Target, the heme-degrading monooxygenase of Halalkalibacterium halodurans: MVIVTNTSKITKGNGEKLIERFNKVGKVEFMEGFLGLEVLLTENTKDFDEVTVVTRWNTKDDFKNWTKSSAFRDAHSKREVPEYILENKISFYEVKVVRGPLTAAEAGNDSQAQAQ

Starting antibody Fv: VH: EVQLLESGGGLVQPGGSLRLSCAASGFELIYYRMSWVRQAPGKGLEWVSSIGPLADSGYYADSVKGRFTISRDNSKNTLYLQMNSLRAEDTAVYYCARLTPEKNTLLYYFDVWGQGTTVTVSS VL: QAVLTQPASLSASPGASASLTCTLRSGFNVGSYHIYWYQQKPGSPPQYLLRYYSDSDKQQGSGVPSRFSGSKDASANAGILLISGLQSEDEADYYCMISHGRERVFGGGTKLTVL

Structure prediction before any mutation:
Amino acid sequence: MVIVTNTSKITKGNGEKLIERFNKVGKVEFMEGFLGLEVLLTENTKDFDEVTVVTRWNTKDDFKNWTKSSAFRDAHSKREVPEYILENKISFYEVKVVRGPLTAAEAGNDSQAQAQ
Amino acid sequence: EVQLLESGGGLVQPGGSLRLSCAASGFELIYYRMSWVRQAPGKGLEWVSSIGPLADSGYYADSVKGRFTISRDNSKNTLYLQMNSLRAEDTAVYYCARLTPEKNTLLYYFDVWGQGTTVTVSS
Amino acid sequence: QAVLTQPASLSASPGASASLTCTLRSGFNVGSYHIYWYQQKPGSPPQYLLRYYSDSDKQQGSGVPSRFSGSKDASANAGILLISGLQSEDEADYYCMISHGRERVFGGGTKLTVL
Repeated sequence: MVIVTNTSKITKGNGEKLIERFNKVGKVEFMEGFLGLEVLLTENTKDFDEVTVVTRWNTKDDFKNWTKSSAFRDAHSKREVPEYILENKISFYEVKVVRGPLTAAEAGNDSQAQAQ
Repeated sequence: EVQLLESGGGLVQPGGSLRLSCAASGFELIYYRMSWVRQAPGKGLEWVSSIGPLADSGYYADSVKGRFTISRDNSKNTLYLQMNSLRAEDTAVYYCARLTPEKNTLLYYFDVWGQGTTVTVSS
Repeated sequence: QAVLTQPASLSASPGASASLTCTLRSGFNVGSYHIYWYQQKPGSPPQYLLRYYSDSDKQQGSGVPSRFSGSKDASANAGILLISGLQSEDEADYYCMISHGRERVFGGGTKLTVL
């Protein structure tokens, strides 16, 4: 599983304009290997707003296939980037460890024996 | 190795057109902010145009807006600058340059430059 | 009406210090900008030196000697590149740059001569 983030620097007070664009289902939800999308607003920024779009994928190739798709082109075919988006950065993360919640029954002997 | 190699410069008459290319190696162009920066003979640096990560379109200095178009071909890992309606004041060395963010910030600086390609607009 | 103004030339002796100024036009406050500096030697593309916003918010470029440093003179509305212990290889053109909105704006450059 991989996570790809797009972190945008946005003119102060305009972060919500980018966030609102993600309140609807897009074409990415139908792509092979797509696992989910989250939009994060960074707290306590000073001179700019910062918004991160997080996407999760089965593989990095699934993300790359999306970037080559007509769905991606249609989502990004606007002739101009919104003026309130000043900069953005793409980062790739390989997920190495996943720990989820457990019930006491699901935890059984393992959580008692492996207290860390 | 990260490298940028410009090509397509030459001599052209005023009102003519020229297409510059910048072949990138050692990184995938689509994930970086890329720019063209020019330098007229004996003059300083002038930012011309940039295209952001994953973007299909770029943005421009006022001096070239409407005449120049930045684009890239991700299958060839190549950046382009289409220059139309060329003027004498467009005569310069054109650098392809990569903007990279300082670690854990959105503060961008030019970290990789090509050697440049020369455009001369003269009658 | 250049946004950034640099003196065209500056001369200094080996071992001395040079102070290169980058003055912002009226309407731009130097205190609000990150000031980027680039060095360009003849026949070569520019190379990144450093960024200065404040003493607690600055970056040295990779491999750039500590004798290169940035500062600001608020009364002159200027960014400053200080080069101490001048060496012959410091002879170059020096450009300041700011990011304004989505655009990058360069100064006209200063030719530093070491003699």

The site spanned a helical stretch of the target from Phe63 to His76, the loop that followed it, and strands including Asn6 to Lys9 and Leu86 to Phe92. Antibody residues are marked HC (heavy chain) or LC (light chain) and numbered sequentially along each chain; unmarked residues belong to the target.

At the start, HC Tyr31 lay against Phe63 and Phe92, and HC Leu54 against Phe72 and Ile90. HC Glu28 formed a salt bridge with Lys64, while HC Arg33 and LC Arg104 both paired with Glu87. Each candidate was made from the baseline, meaning the best design so far. All structures and effects on binding came from computational prediction, and none was measured in a laboratory.

## Candidate 1

The affinity of the HC p.Asp56Phe variant was estimated to be slightly higher than that of the starting design. In CDR-H2, the aspartate had only grazed Arg73, His76 and Ser77. Phenylalanine packed against these and Phe72, suggesting that a broad ring covered this helix end better than a short, charged side chain. This candidate became the baseline.

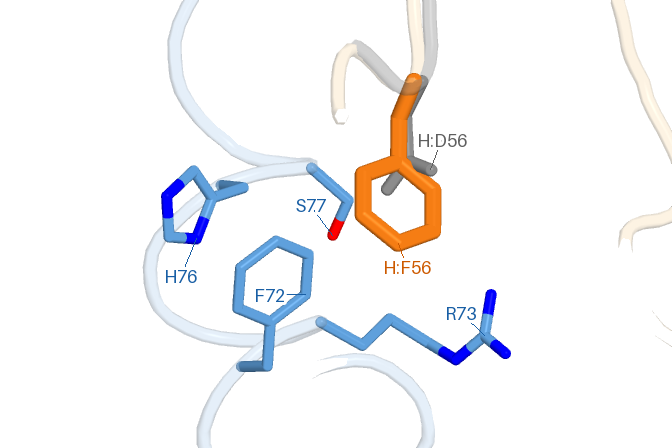
HC p.Asp56Phe, with the old side chain in gray, the new one in orange, and target residues Phe72, Arg73, His76 and Ser77 in blue. Dashes in these pictures mark polar contacts in a single prediction; the text goes by what most predictions agree on, which may be fewer bonds.

## Candidate 2

With HC p.Ile30Ser, p.Gly52Arg and p.Leu106Phe swapped in, the antibody ended up a stronger predicted binder. In CDR-H3, HC Phe106 kept the leucine's contacts with Lys9, Asn88 and Lys89 and extended to Thr7, Ser8 and Glu87. Where glycine had offered no side chain, HC Arg52 lay along Ile85, Glu87 and Asn88, hydrogen-bonding to the last. HC Ser30 merely brushed Thr67. Fuller coverage of the strands probably helped, although no substitution was isolated. All three were carried forward.

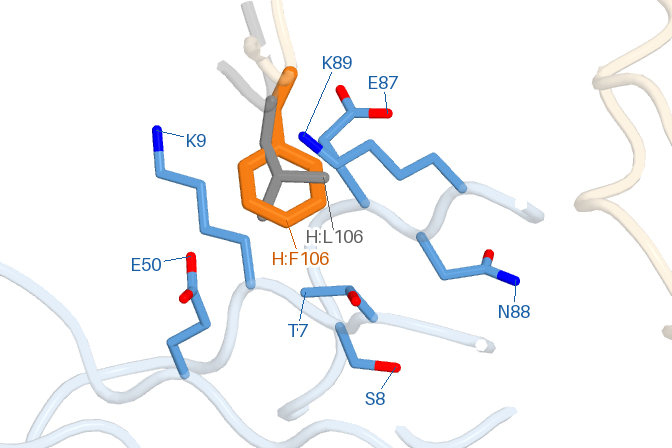
HC p.Leu106Phe with target residues Thr7 to Lys9 and Glu87 to Lys89.

## Candidate 3

All told, the variant with HC p.Leu54Asn, LC p.Arg102Met and LC p.Arg104Gln was predicted to bind more weakly. The polar HC Asn54 still met Phe72 but no longer reached Ile90. In CDR-L3, LC Met102 gave up the arginine's packing and backbone hydrogen bond with Glu83, and neutral LC Gln104 lost the salt bridge to Glu87. Either the hydrophobic or the polar losses could have been responsible, and the baseline stood.

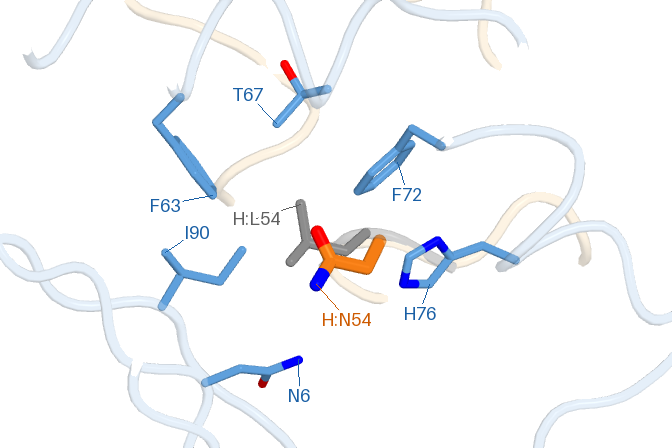
HC p.Leu54Asn with target residues Phe63, Phe72 and Ile90.

## Candidate 4

In the presence of HC p.Tyr31Phe, HC p.Arg33Thr and LC p.Asp57Asn, modelled binding appeared essentially unaffected. In CDR-H1, HC Phe31 held Phe63 and Phe92 without a hydroxyl and also met Lys64. HC Thr33 lost the salt bridge to Glu87, but HC Arg52 formed one, which may have compensated. LC residue 57 made no lasting contact in either form. The substitutions were not kept.

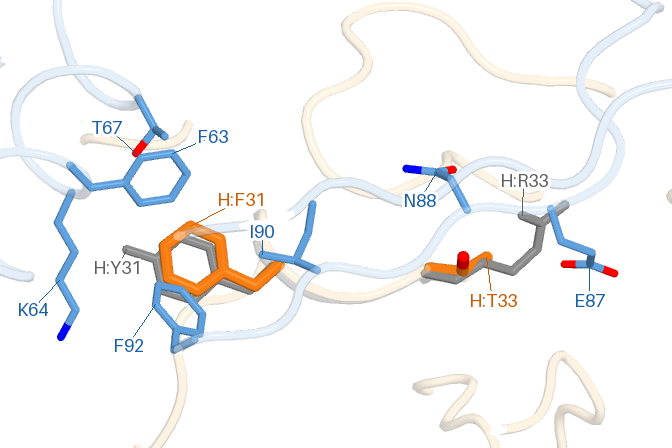
HC p.Tyr31Phe and p.Arg33Thr with target residues Phe63, Glu87, Asn88 and Phe92.

## Candidate 5

Engineered into the baseline, HC p.Arg52Met, p.Phe56Pro and p.Tyr108Phe roughly preserved predicted binding. HC Met52 packed against Ile85, Leu86 and Asn88, and HC Phe108 stayed on Glu87, but neither kept its predecessor's hydrogen bond to Asn88. HC Pro56 retained only His76 from the ring's patch. The contacts did not clearly explain why these losses cost so little. The baseline was unchanged.

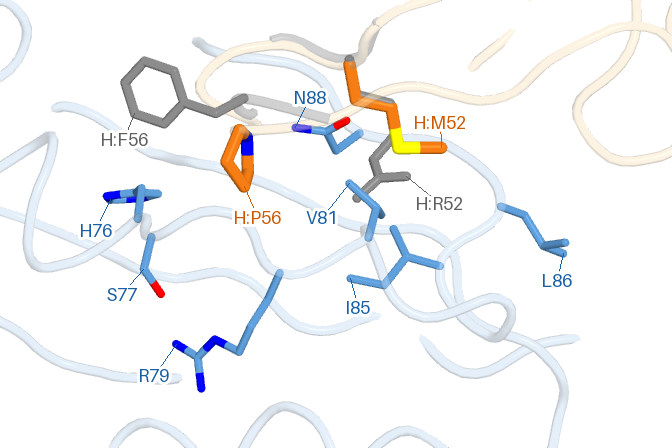
HC p.Arg52Met and p.Phe56Pro with target residues His76, Ile85, Leu86 and Asn88.

## Candidate 6

In terms of predicted binding, HC p.Tyr31Phe, p.Arg52Phe and p.Phe106Leu together were a large step backward. The complex could not be modelled reliably, so no contacts could account for the result. Returning to leucine removed the ring that had spanned the two strands, but this was only one possible cause. The candidate was set aside.

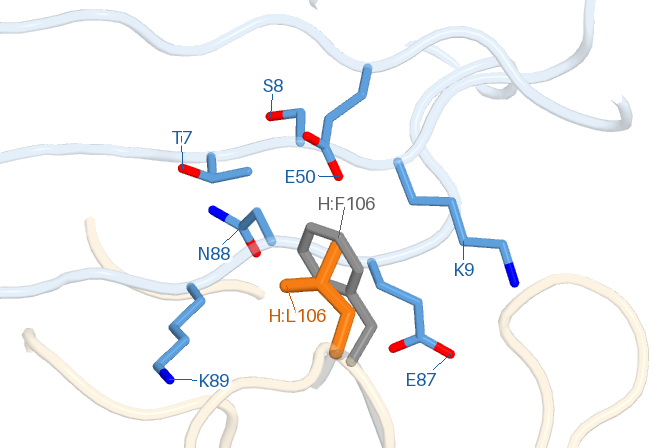
HC p.Phe106Leu with target residues Thr7 to Lys9 and Glu87 to Lys89.

## Candidate 7

With HC p.Arg52Phe, p.Asn104Gly and p.Tyr108Phe, affinity was estimated to be higher than that of the baseline. HC Phe52 stayed against Glu87 and Asn88, trading the arginine's hydrogen bond and Ile85 contact for nonpolar packing with Val81 and Leu86. HC Phe108 kept Glu87 but lost the bond to the Asn88 backbone. HC Gly104, like the asparagine, only skimmed Lys89, while nearby HC Pro101 regained its packing there. Better hydrophobic fit or a more accommodating CDR-H3 might have contributed. All three substitutions entered the baseline.

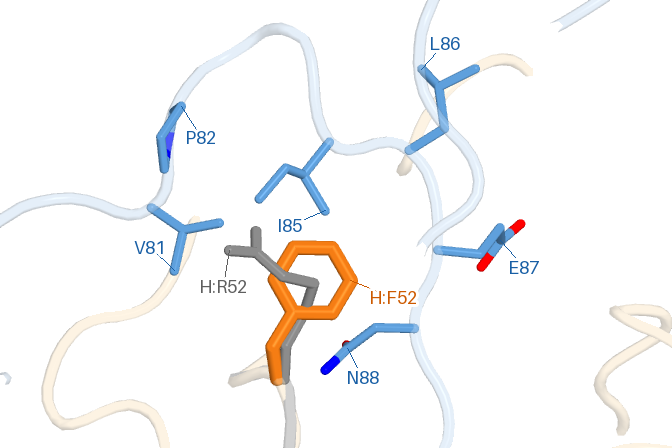
HC p.Arg52Phe with target residues Val81, Leu86, Glu87 and Asn88.

## Candidate 8

With HC p.Ser30Ile, HC p.Arg33Thr and LC p.Ser99Lys swapped in, the antibody was predicted to bind much like the baseline. HC Ile30 gained contact with Phe72. HC Thr33 again gave up the salt bridge to Glu87, while LC Lys99 made one where serine had scarcely reached. As in candidate 4, a positive charge from another position seemed able to stand in. The baseline was retained.

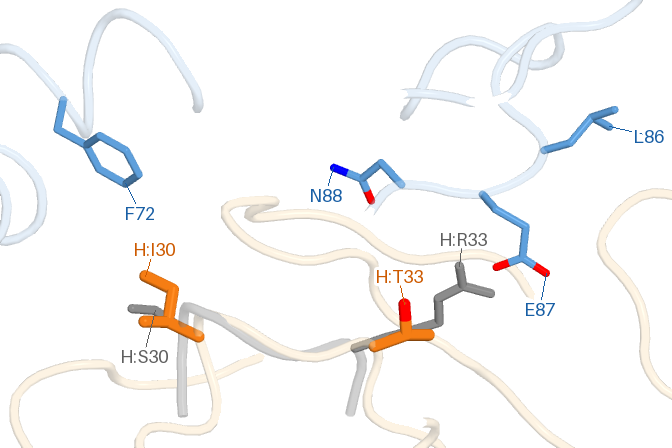
HC p.Arg33Thr and p.Ser30Ile with target residues Phe72, Leu86, Glu87 and Asn88.

## Candidate 9

All told, the variant with HC p.Phe52Ile, p.Ala55Met and p.Ser57Glu was computed to bind about as well as the baseline. The smaller HC Ile52 kept only Val81, and HC Met55, like alanine, made glancing contact. HC Glu57 settled more closely than serine against Arg79 and Glu80, bonding to the latter's backbone. Gains on the loop may have offset losses on the strand. Nothing was carried forward.

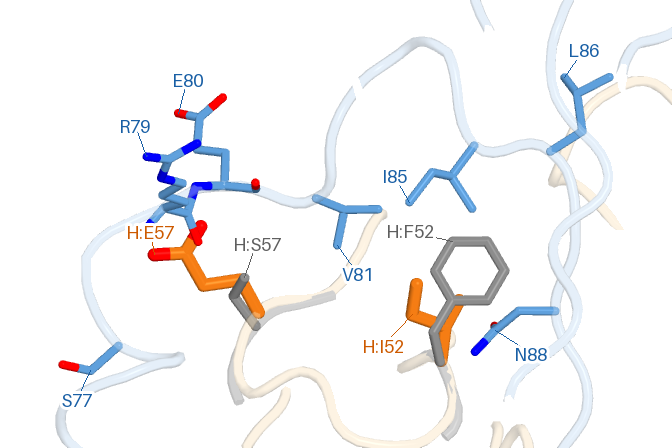
HC p.Phe52Ile and p.Ser57Glu with target residues Arg79, Glu80, Val81 and Leu86.

## Candidate 10

In the presence of HC p.Pro53His, p.Ser57Arg and p.Phe108Asn, modelled binding appeared greatly diminished. HC His53 added hydrogen bonds to Asn6 and Asn88, HC Arg57 gained a salt bridge to Glu80, and HC Asn108 replaced ring packing on Glu87 with a hydrogen bond. Meanwhile, HC Pro101 and HC Thr105 lost their hold on Lys89. Polar groups must shed water to pair, so the new bonds may not have repaid the lost CDR-H3 contacts or the proline's rigidity. The baseline stood.

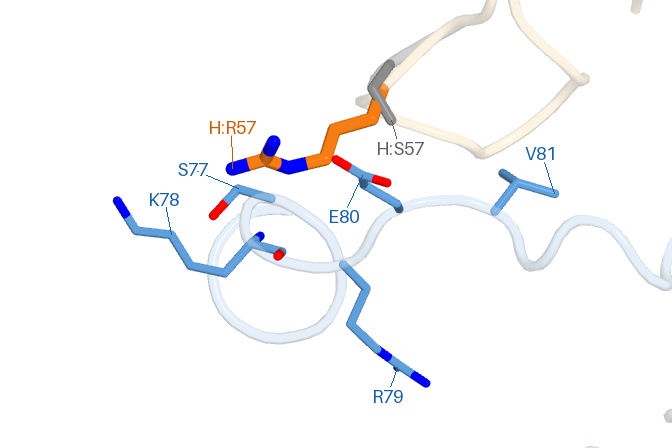
HC p.Ser57Arg with target residues Ser77 to Val81.

## Candidate 11

Engineered into the baseline, HC p.Tyr31Trp, HC p.Ser57Tyr and LC p.Arg102Trp loosened predicted binding. HC Trp31 added Lys60 and Lys64 to the tyrosine's contacts. HC Tyr57 lay on Val81 and Pro82, while HC Phe52 lost Val81. LC Trp102 kept Glu83 and still bonded to the target backbone, but lacked the positive charge that suited this acidic neighborhood. The bulky rings may also have displaced existing contacts, and none was kept.

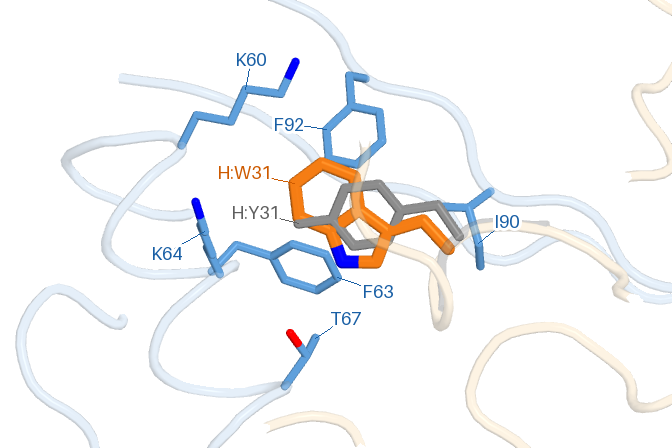
HC p.Tyr31Trp with target residues Lys60, Phe63, Lys64 and Phe92.

## Candidate 12

In terms of predicted binding, HC p.Phe52Asn was neither a clear gain nor a loss. Asparagine only brushed Val81 and Asn88, where the ring had packed, and LC Arg104 lost its salt bridge. New backbone hydrogen bonds, from HC Pro53 to Asn88 and from HC Asn74 to Lys68, may have compensated. This single substitution indicated that the ring was dispensable, a caution against crediting it alone for candidate 7. The baseline kept phenylalanine.

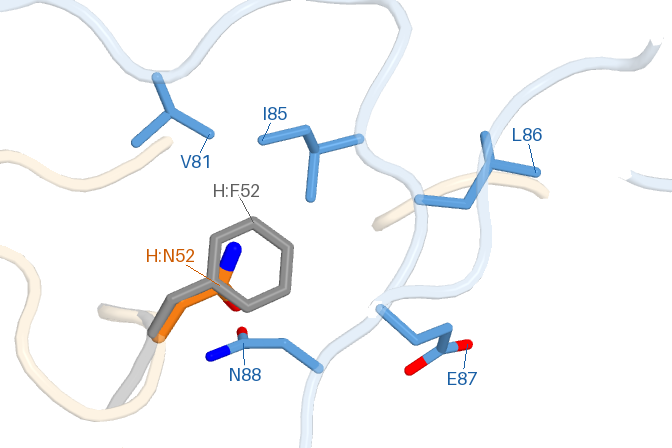
HC p.Phe52Asn with target residues Val81 and Ile85 to Asn88.

## Candidate 13

With HC p.Arg33Lys, p.Pro53Tyr and p.Phe56Thr, affinity was estimated to be lower than that of the baseline. HC Lys33 preserved the salt bridge to Glu87. HC Tyr53 reached Lys89, while HC Pro101 lost it. HC Thr56 touched and hydrogen-bonded to His76 but left Phe72, Arg73 and Ser77. Reduced helix coverage and crowding at the strand were both plausible causes. The candidate was dropped.

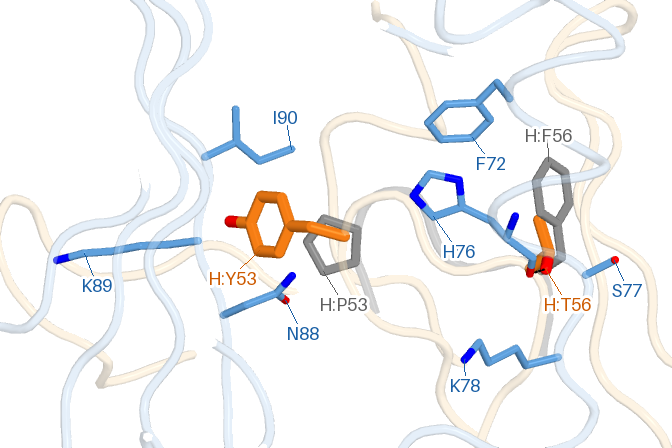
HC p.Phe56Thr and p.Pro53Tyr with target residues Phe72, His76 and Asn88 to Ile90.

## Candidate 14

With HC p.Arg33Asp, HC p.Thr105Gln and LC p.Arg102Phe swapped in, the antibody ended up a far weaker predicted binder. No trustworthy bound arrangement emerged, leaving the new contacts unknown. In the baseline, the arginines had engaged Glu87 and Glu83, and the threonine's backbone had bonded to Lys89. Removing two positive charges and adding a negative one plausibly disfavored this acidic surface. The baseline was unchanged.

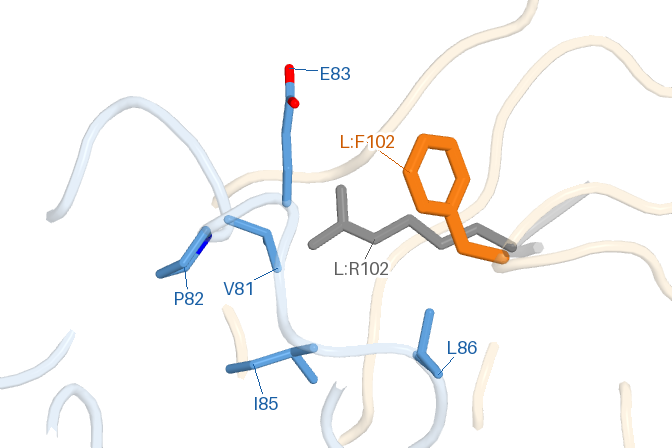
LC p.Arg102Phe with target residues Pro82, Glu83, Ile85 and Leu86.

## Candidate 15

All told, the variant with HC p.Arg33Asn, HC p.Phe56Val and LC p.Arg104Tyr was predicted to bind far more weakly. HC Asn33 bonded to the Asn88 backbone and LC Tyr104 made no lasting contact, so Glu87 lost its arginine partners, along with packing from HC Phe108. HC Val56 reached only His76. The uncompensated loss of charge pairing was a likely contributor, and the substitutions were discarded.

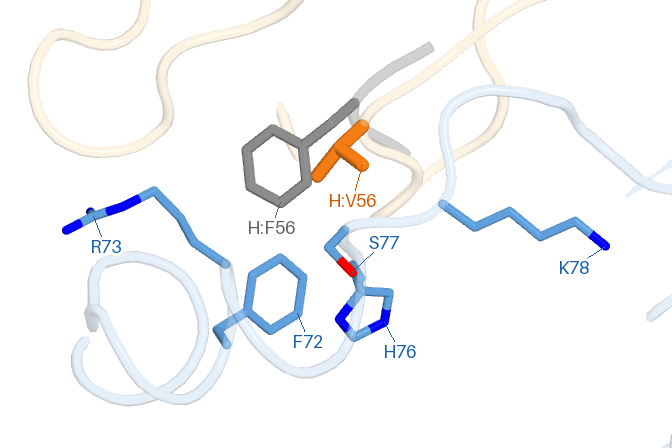
HC p.Phe56Val with target residues Phe72, Arg73, His76 and Ser77.

## What the predictions favored

Candidate 7 was the best overall, with far better predicted binding than the start. It differed from the start by HC p.Ile30Ser, p.Gly52Phe, p.Asp56Phe, p.Asn104Gly, p.Leu106Phe and p.Tyr108Phe, and its interface was modelled with moderate confidence.

Final design: VH: EVQLLESGGGLVQPGGSLRLSCAASGFELSYYRMSWVRQAPGKGLEWVSSIFPLAFSGYYADSVKGRFTISRDNSKNTLYLQMNSLRAEDTAVYYCARLTPEKGTFLFYFDVWGQGTTVTVSS VL: QAVLTQPASLSASPGASASLTCTLRSGFNVGSYHIYWYQQKPGSPPQYLLRYYSDSDKQQGSGVPSRFSGSKDASANAGILLISGLQSEDEADYYCMISHGRERVFGGGTKLTVL

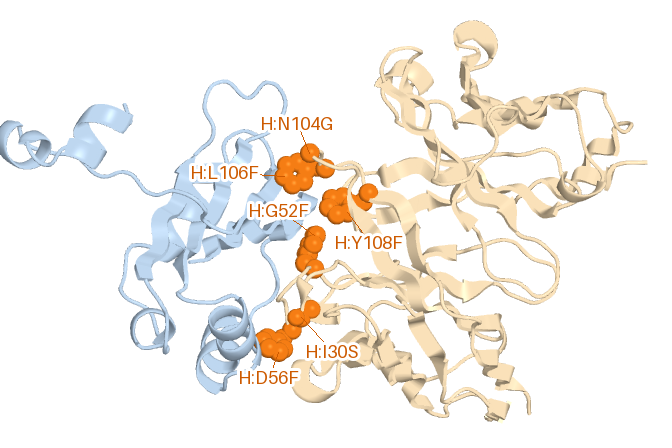
The final complex, with the target in pale blue, the antibody in pale orange, and side chains that differ from the start as orange spheres.

On the helical side, the predictions favored nonpolar coverage: an aromatic at HC 31 against Phe63 and Phe92, leucine at HC 54 against Phe63, Phe72 and Ile90, and phenylalanine at HC 56, whose isolated benefit was slight. HC Glu28 bordered this patch, pairing with Lys64 and Lys68. On the strands, they favored HC Pro53, HC Phe106 and an aromatic at HC 108, whereas HC 52 accepted varied side chains.

Around Glu83 and Glu87, they favored positive charge, supplied by HC Arg33, LC Arg102 and LC Arg104. HC Arg33 appeared replaceable when another basic residue took up its salt bridge. The changes to avoid, each inferred from combined substitutions, were removing this charge without replacement, making HC 54 or HC 108 small and polar, and putting a bulky ring at HC 53.